# Reading an interface: a minibinder for a ubiquitin-like protein

The target is a ubiquitin-like domain-containing protein from Erythranthe guttata, and the binder is a helical minibinder of 94 residues. Every structure and binding outcome here is a computed prediction, not a laboratory measurement.

Target sequence: MAAAGAQRVKEEKSEIIILNIQYNETGGQKYSFSTFTDVPLKEIFRKFCNNQDLIYGSIRFMIDGDRIRETQTPRDLKLEDGDLIDAFNDQIGGGCW

Starting design: SALRELARYPVLAVLAVLGLPVKKLEEQTRKAAKKLKKLAKGEKSKEEVAKEIVEIVKKIYGIELSEEERKKAEKELKRIGKNLYEDIVEAAAQ

A model of the two together, with the target as the first chain:
Amino acid sequence: MAAAGAQRVKEEKSEIIILNIQYNETGGQKYSFSTFTDVPLKEIFRKFCNNQDLIYGSIRFMIDGDRIRETQTPRDLKLEDGDLIDAFNDQIGGGCW
Amino acid sequence: SALRELARYPVLAVLAVLGLPVKKLEEQTRKAAKKLKKLAKGEKSKEEVAKEIVEIVKKIYGIELSEEERKKAEKELKRIGKNLYEDIVEAAAQ
């Protein structure tokens, strides 16, 4: 019917939003990152871990109680500018990091 | 100002490409707006404007971009480039 798909993709897929990552081990300090809505979130998660001297893969990222899969994009999760992502140590209560 | 608000987008785009934290956003956008005002004095294509904007943000952050990172930021800026360029020129005239 319409060729709107290509146009909609062009207008919607590369927008930039700011997301907040709250690392609960530091008393809930927030770290803001900008990201493209069509880029997998693993890109900012890896950068967050590197900036905090954390091992990527040792941190689980959650939104509204649901674990985020690293291949998901902000568009997949319908994230909006200013949304909060919680970062937790993954299933380890105080051992090796 | 309108130019300062417009300058947030290219700053955020470069930060997104590099995965850098958003810090001192107002300061960085003020610096970007100053350089964008200078850019708006010329007649440039969308491609040239996008390249110049990426270079401006690279300078205000003192960073290096890979070719892949640069092209992604330029692509995003070109997607909205007509409106962005015209808005920059109008805002810079203030």

The starting design lays its first helix against the target's strands. Binder Y9 rests on target I16, and binder L12 on I18 and S34. Binder A16 lies against S34, T35 and F36, with binder V17 also touching F36. Both L12 and A16 make backbone hydrogen bonds to S34.

In the following loop, binder P21 meets target F33, while binder V22 covers S32, F33 and S34 and pairs its backbone with that of S32. From helix 4, binder K72 and E76 reach target F36, and E76 hydrogen-bonds to S14.

Each trial mutates the binder and is compared with the best design so far, called the reference.

## 1. L15->Y

Introducing L15->Y into the binder decreases its predicted affinity for the target. Binder L15, in helix 1, only grazes target S34, and with tyrosine there the binder cannot be placed reliably. A larger, more polar ring may fit poorly at this edge of the interface. The starting design remains the reference.

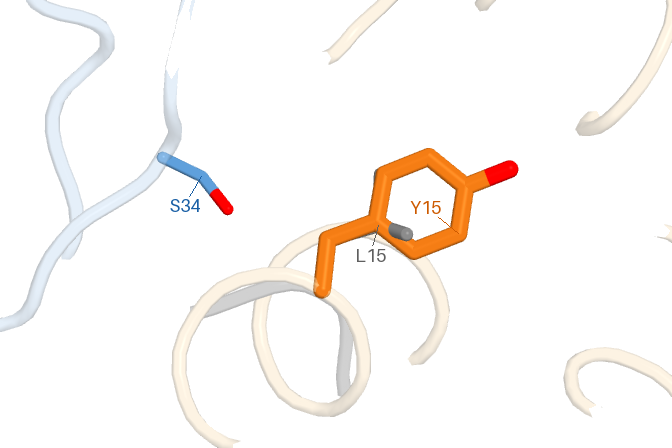
Binder L15->Y near target S34, with the old side chain in gray, the new one in orange and the target in blue. Only one of the repeated predictions is pictured each time, with dashes for its possible hydrogen bonds; the text follows the consensus of the predictions, so the two can differ.

## 2. A16->E + R79->H

For A16->E + R79->H, the model expects binding to fall sharply. Binder A16 sits against target S34, T35 and F36, whereas R79, in helix 4, only brushes the stretch from E12 to E15. The variant has no dependable bound position and is dropped. Glutamate may force bulk and charge into a close fit, but removing arginine near acidic residues could also matter.

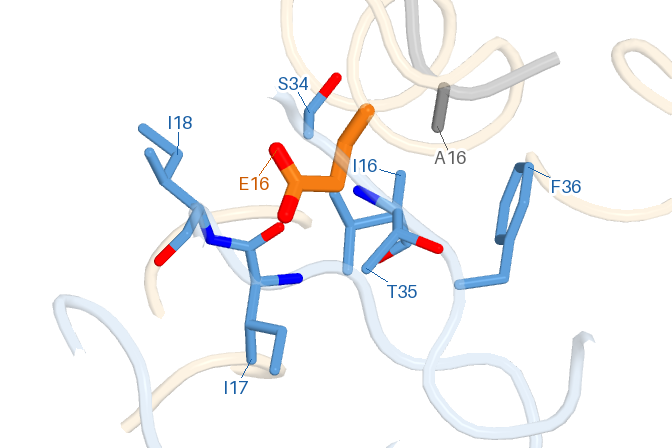
Binder A16->E with target I16, I18, S34, T35 and F36, the variant laid onto the earlier design's pose.

## 3. L25->I + E76->L

With L25->I + E76->L, predicted binding deteriorates relative to the reference. Binder L25, in helix 2, has slight contact with target I18, while E76 hydrogen-bonds to S14 and touches F36. Leucine cannot make that side-chain bond, and isoleucine branches closer to the helix backbone. Either change might explain why the model finds no convincing placement. Neither is kept.

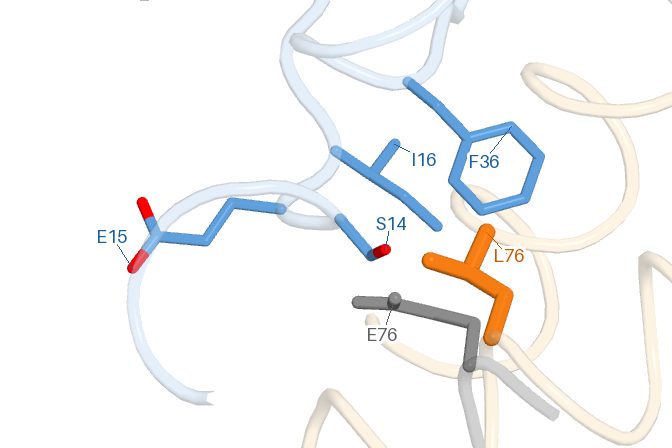
Binder E76->L with target S14, E15, I16 and F36, the variant laid onto the earlier design's pose.

## 4. L15->Y + L18->F + K24->G

The modeled grip of the L15->Y + L18->F + K24->G variant on the target loosens greatly. In helix 1, binder L15 skims target S34 and L18 skims K47; the loop residue K24 makes no lasting contact. The variant's position is uncertain, and it is discarded. The loss exceeds that of L15->Y alone, suggesting a further cost from the second ring, the flexible glycine or both.

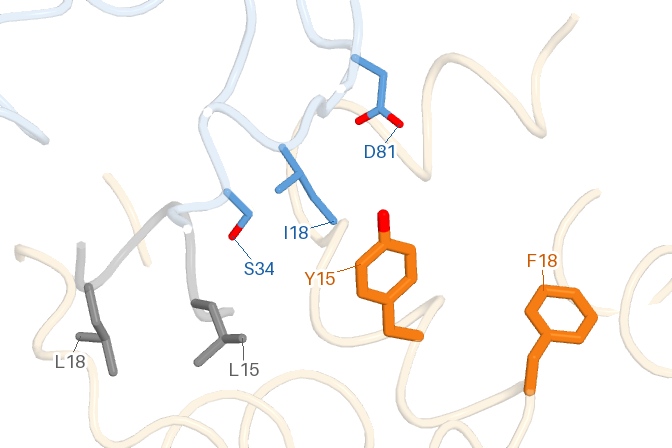
Binder L15->Y and L18->F with target I18, S34 and D81, the variant laid onto the earlier design's pose.

## 5. A13->E

Modeling suggests that, upon A13->E, the binder loses much of its affinity for the target. Binder A13, in helix 1, lightly touches target I16 and F36, and the glutamate variant has no trustworthy pose. A long, charged side chain probably suits these hydrophobic neighbors badly. Alanine stays: even a position with little contact can be sensitive to what fills it.

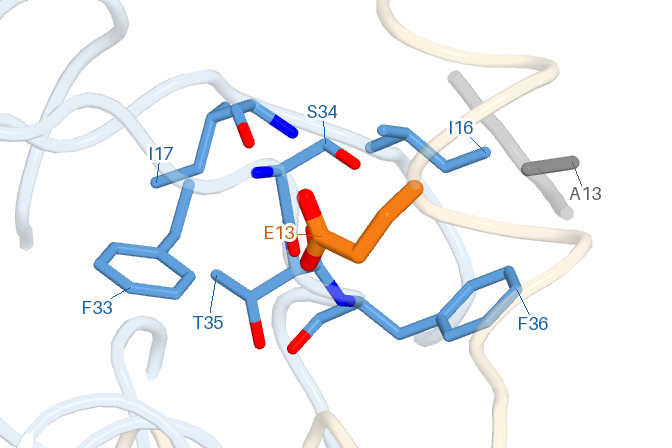
Binder A13->E with target I16, I17 and F33 through F36, the variant laid onto the earlier design's pose.

## 6. N83->L + A93->N

Predicted affinity for the N83->L + A93->N variant goes up. Neither helix 4 position has a steady contact beforehand. Afterward the pose shifts, binder L83 settles against R8, V9 and E12 on a target helix, and binder D87 gains a salt bridge with R8. N93 stays out of contact.

Leucine suits valine and the hydrocarbon stems of arginine and glutamate, so it is the likelier contributor, although it is not tested alone. Both mutations enter the new reference.

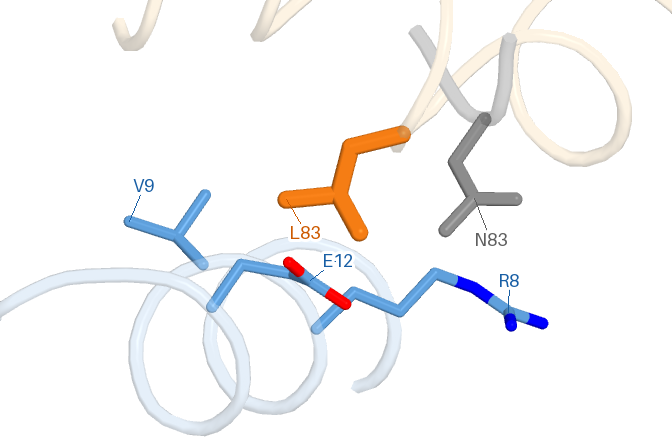
Binder N83->L with target R8, V9 and E12, the old binder laid onto the new pose.

## 7. Y9->M + A16->L + L83->A

Introducing Y9->M + A16->L + L83->A greatly decreases predicted affinity. In the reference, binder Y9 touches target A6 and V9, A16 lies on S34, T35 and F36, and L83 covers R8, V9 and E12. The variant cannot be positioned with confidence and is rejected. Losing the ring, crowding position 16 and shortening position 83 are all plausible causes that this trial cannot separate.

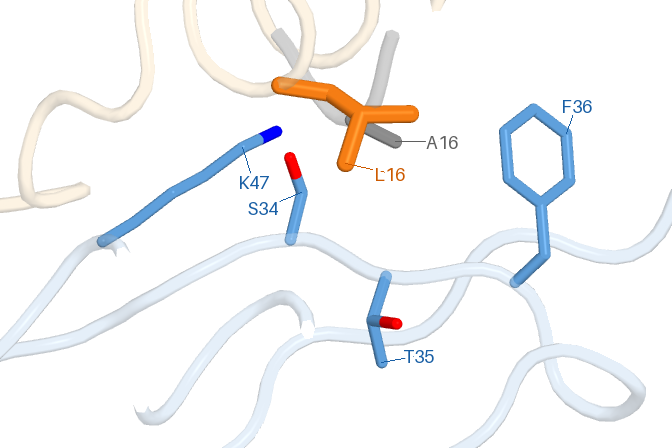
Binder A16->L with target S34, T35, F36 and K47.

## 8. P10->V + R30->K + K72->R

For P10->V + R30->K + K72->R, the model expects binding to rise substantially. These positions, in helices 1, 2 and 4 respectively, have no steady target contact in either the reference or the variant. Elsewhere, binder Y9 gains a hydrogen bond to the backbone of target S14, binder L83 trades R8 for K13, and the D87 salt bridge to R8 disappears.

These contacts do not readily explain so large a gain. Replacing proline, which lacks a backbone NH, might regularize helix 1 beside Y9, but that mutation is not isolated. All three are carried forward.

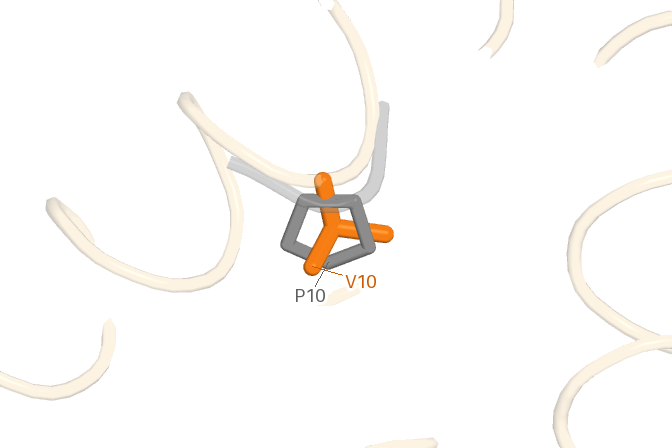
Binder P10->V, with no target residue close enough to be drawn.

## 9. K46->F + R70->E + G81->A

With K46->F + R70->E + G81->A, predicted binding persists about unchanged. Position 46, in helix 3, and positions 70 and 81, in helix 4, stay clear of the target throughout. The backbone of binder G19 gains a hydrogen bond to target N51, and binder R79 a salt bridge with E11. Extra contacts evidently need not bring an advantage, and the reference stands.

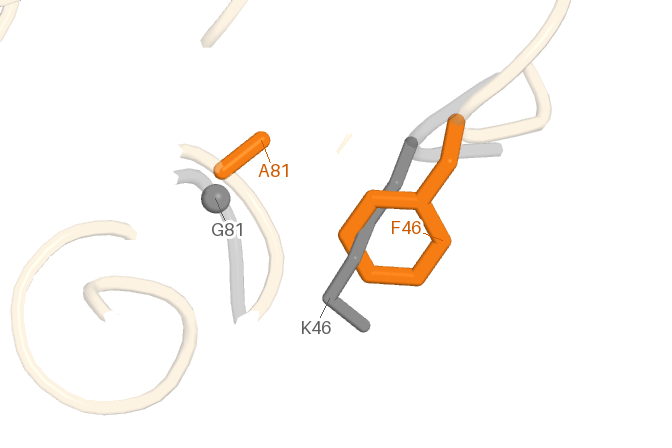
Binder K46->F and G81->A, with no target residue close enough to be drawn.

## 10. Y9->W + A16->G

The modeled grip of the Y9->W + A16->G variant loosens markedly. Binder Y9 rests on target I16 and hydrogen-bonds to the S14 backbone; tryptophan touches K13, I16 and F36 but loses that bond. Glycine at binder position 16 makes backbone bonds to S34 and K47, yet gives up alanine's packing against S34 and F36.

The missing hydroxyl, the missing methyl group or a more flexible helix could each contribute. Both mutations are set aside.

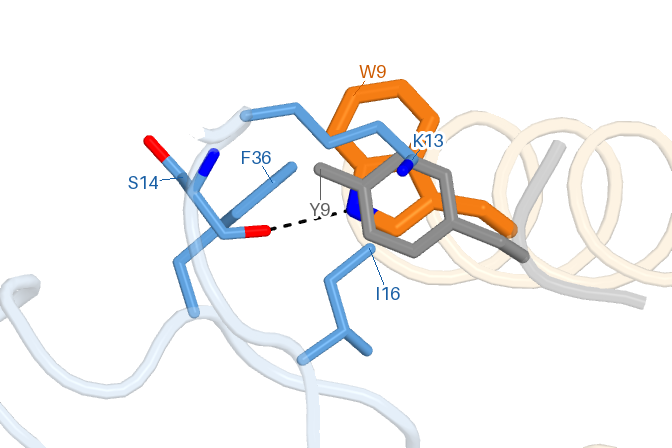
Binder Y9->W with target K13, S14, I16 and F36.

## 11. P21->I

Modeling suggests that, upon P21->I, the binder loses a great deal of affinity. Binder P21 sits on target F33, and the isoleucine variant finds no reliable placement. Both residues are nonpolar, so shape probably matters. Proline stacks well on aromatic rings and restricts the backbone, which may prepare binder V22 to pair with target S32. Proline is retained.

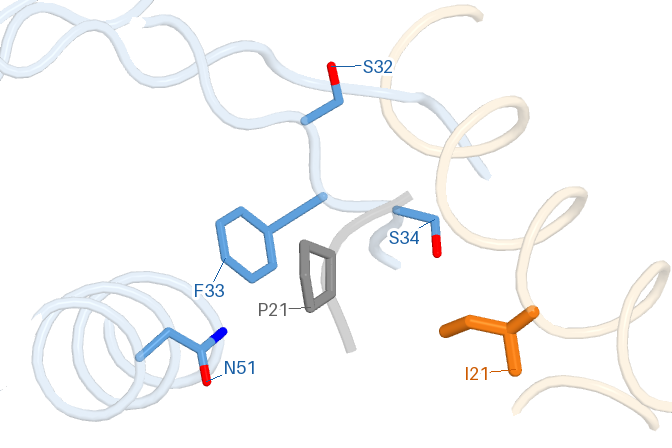
Binder P21->I with target S32, F33, S34 and N51, the variant laid onto the earlier design's pose.

## 12. E76->Y + D87->N

Predicted affinity for the E76->Y + D87->N variant goes down. In helix 4, binder Y76 leans on target F36, which glutamate now only grazes, and N87 touches G5, where aspartate has no steady contact. The pose shifts: binder A16 gains T35 and V17 gains F36, but L83 loses K13, and binder R72 comes close to target K47.

That meeting of positive charges, together with the removal of two acidic side chains, may outweigh the added packing. The reference is unchanged.

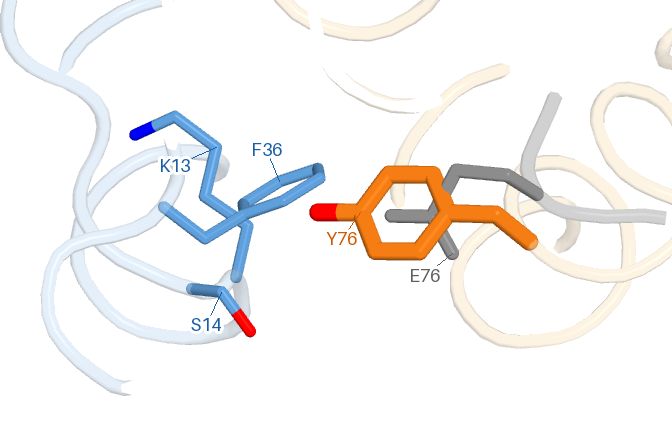
Binder E76->Y with target K13, S14 and F36, the old binder laid onto the new pose.

## 13. V54->I

Introducing V54->I increases the binder's predicted affinity. Position 54, in helix 3, contacts the target with neither side chain. However, binder Y9 gains contact with target V9 and further hydrogen bonding to S14, and binder R79 forms a salt bridge with E12, while L83 lets go of K13.

The effect appears indirect: the slightly larger side chain may adjust how the binder's helices sit together. This variant becomes the reference.

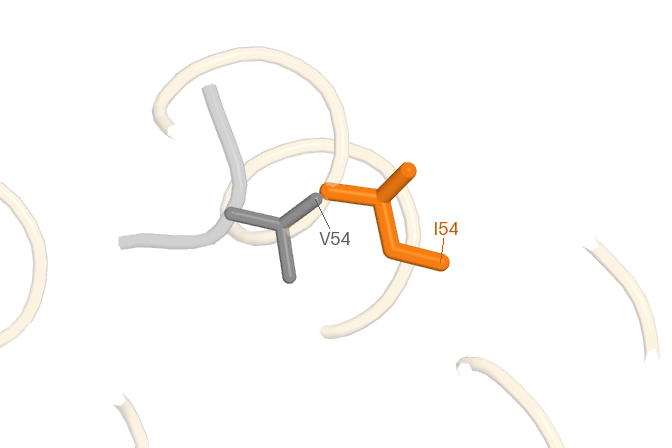
Binder V54->I, with no target residue close enough to be drawn.

## 14. L6->R + L84->P

For L6->R + L84->P, the model expects binding to fall steeply. Binder L6, in helix 1, touches target M1, and L84, in helix 4, touches G5 and V9. Neither replacement keeps its contacts. The pose shifts and binder I80 meets F36, but Y9 loses V9 and some hydrogen bonding to S14, and the R79 bridge to E12 breaks.

Arginine is a poor partner for methionine, and proline may kink helix 4, so either could be responsible. Both leucines stay.

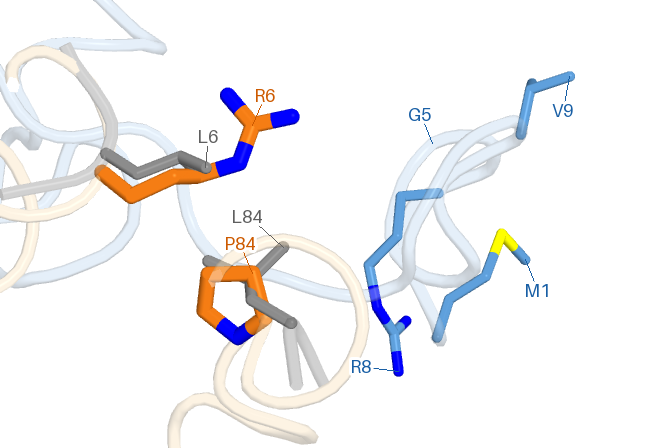
Binder L84->P and L6->R with target M1, G5, R8 and V9.

## 15. L12->Y

With L12->Y, predicted binding deteriorates severely. Like leucine, tyrosine at this helix 1 position contacts target I16, I18 and S34 and keeps the backbone bond to S34. The differences lie elsewhere: binder Y9 exchanges V9 for K13 and loses some hydrogen bonding to S14, while R79 loses its bridge to E12.

The rigid, polar-tipped ring may fit the two isoleucines less well and disturb its neighbors, though the contacts hardly account for the size of the loss. Leucine is kept.

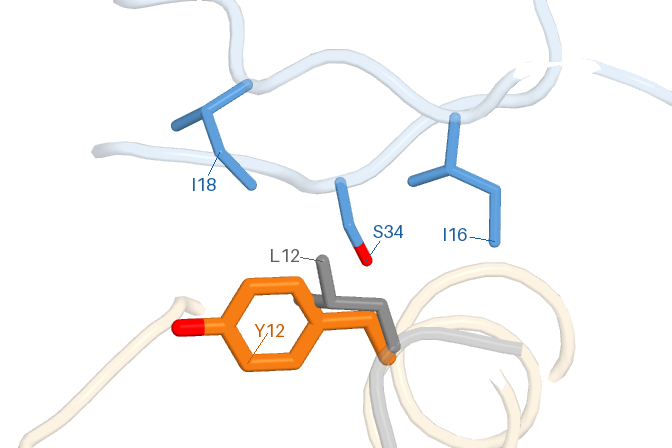
Binder L12->Y with target I16, I18 and S34.

## 16. L6->A

The modeled grip of the L6->A variant on the target loosens. Binder L6 reaches target M1, and alanine does not. Binder Y9 again swaps V9 for K13 and gives up some hydrogen bonding to S14, and binder A16 loses F36. Since arginine here also fails to hold M1, the position seems to need both reach and nonpolar character. The mutation is not adopted.

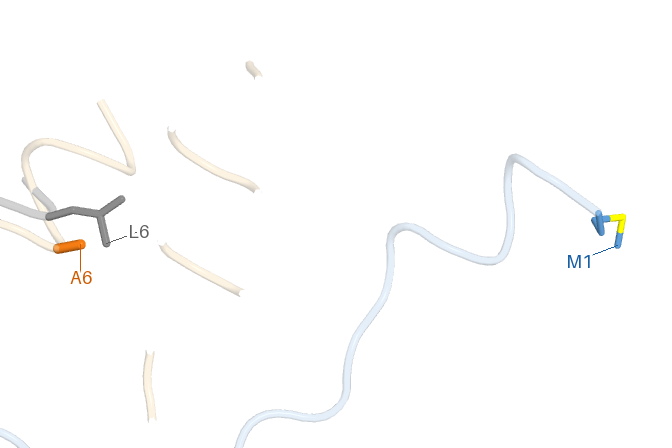
Binder L6->A with target M1.

## The overall best design

The best design comes from trial 13 and carries P10->V + R30->K + V54->I + K72->R + N83->L + A93->N. It is predicted to bind far better than the start, with a confidently modeled interface. Of the mutated residues, only L83 makes steady contact with the target.

Final design: SALRELARYVVLAVLAVLGLPVKKLEEQTKKAAKKLKKLAKGEKSKEEVAKEIIEIVKKIYGIELSEEERKRAEKELKRIGKLLYEDIVEAANQ

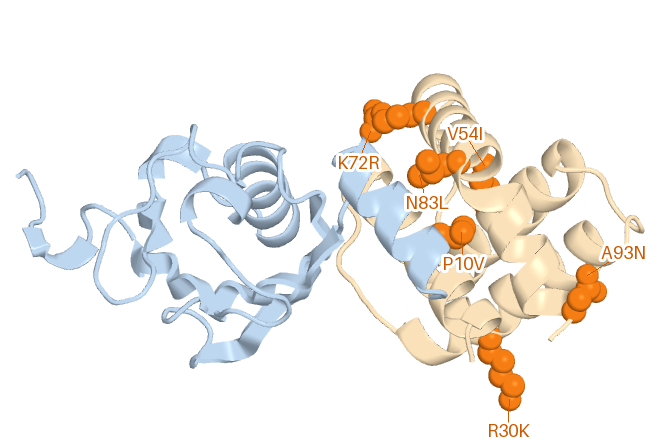
The whole final complex, with the target in pale blue, the binder in pale orange and the side chains that differ from the start as orange spheres.

## What this target wants from a binder

Along the target's strands, the predictions favor a close, mostly nonpolar fit. Binder L12 supplies an aliphatic side chain for I16 and I18, A13 stays small and uncharged, and A16 offers just a methyl group to S34 and F36. Binder P21 rests on F33, with V22 pairing its backbone with S32. Binder Y9 combines a ring for target V9 and I16 with hydrogen bonding to S14.

At the target's N-terminal end, the favored design places leucines at binder position 6 against M1, at 83 against R8, V9 and E12, and at 84 against G5 and V9. Binder E5 also touches M1. Binder R79 and D87 complement the charges of target E12 and R8, though these salt bridges come and go between models.

The single mutations argue against tyrosine at binder positions 12 and 15, glutamate at 13, isoleucine at 21 and alanine at 6. Replacing A16 or E76, or putting proline at 84, also looks unfavorable, but that evidence comes only from combinations. Finally, the predictions favor attention to positions away from the interface, where a change as modest as V54->I can improve modeled binding.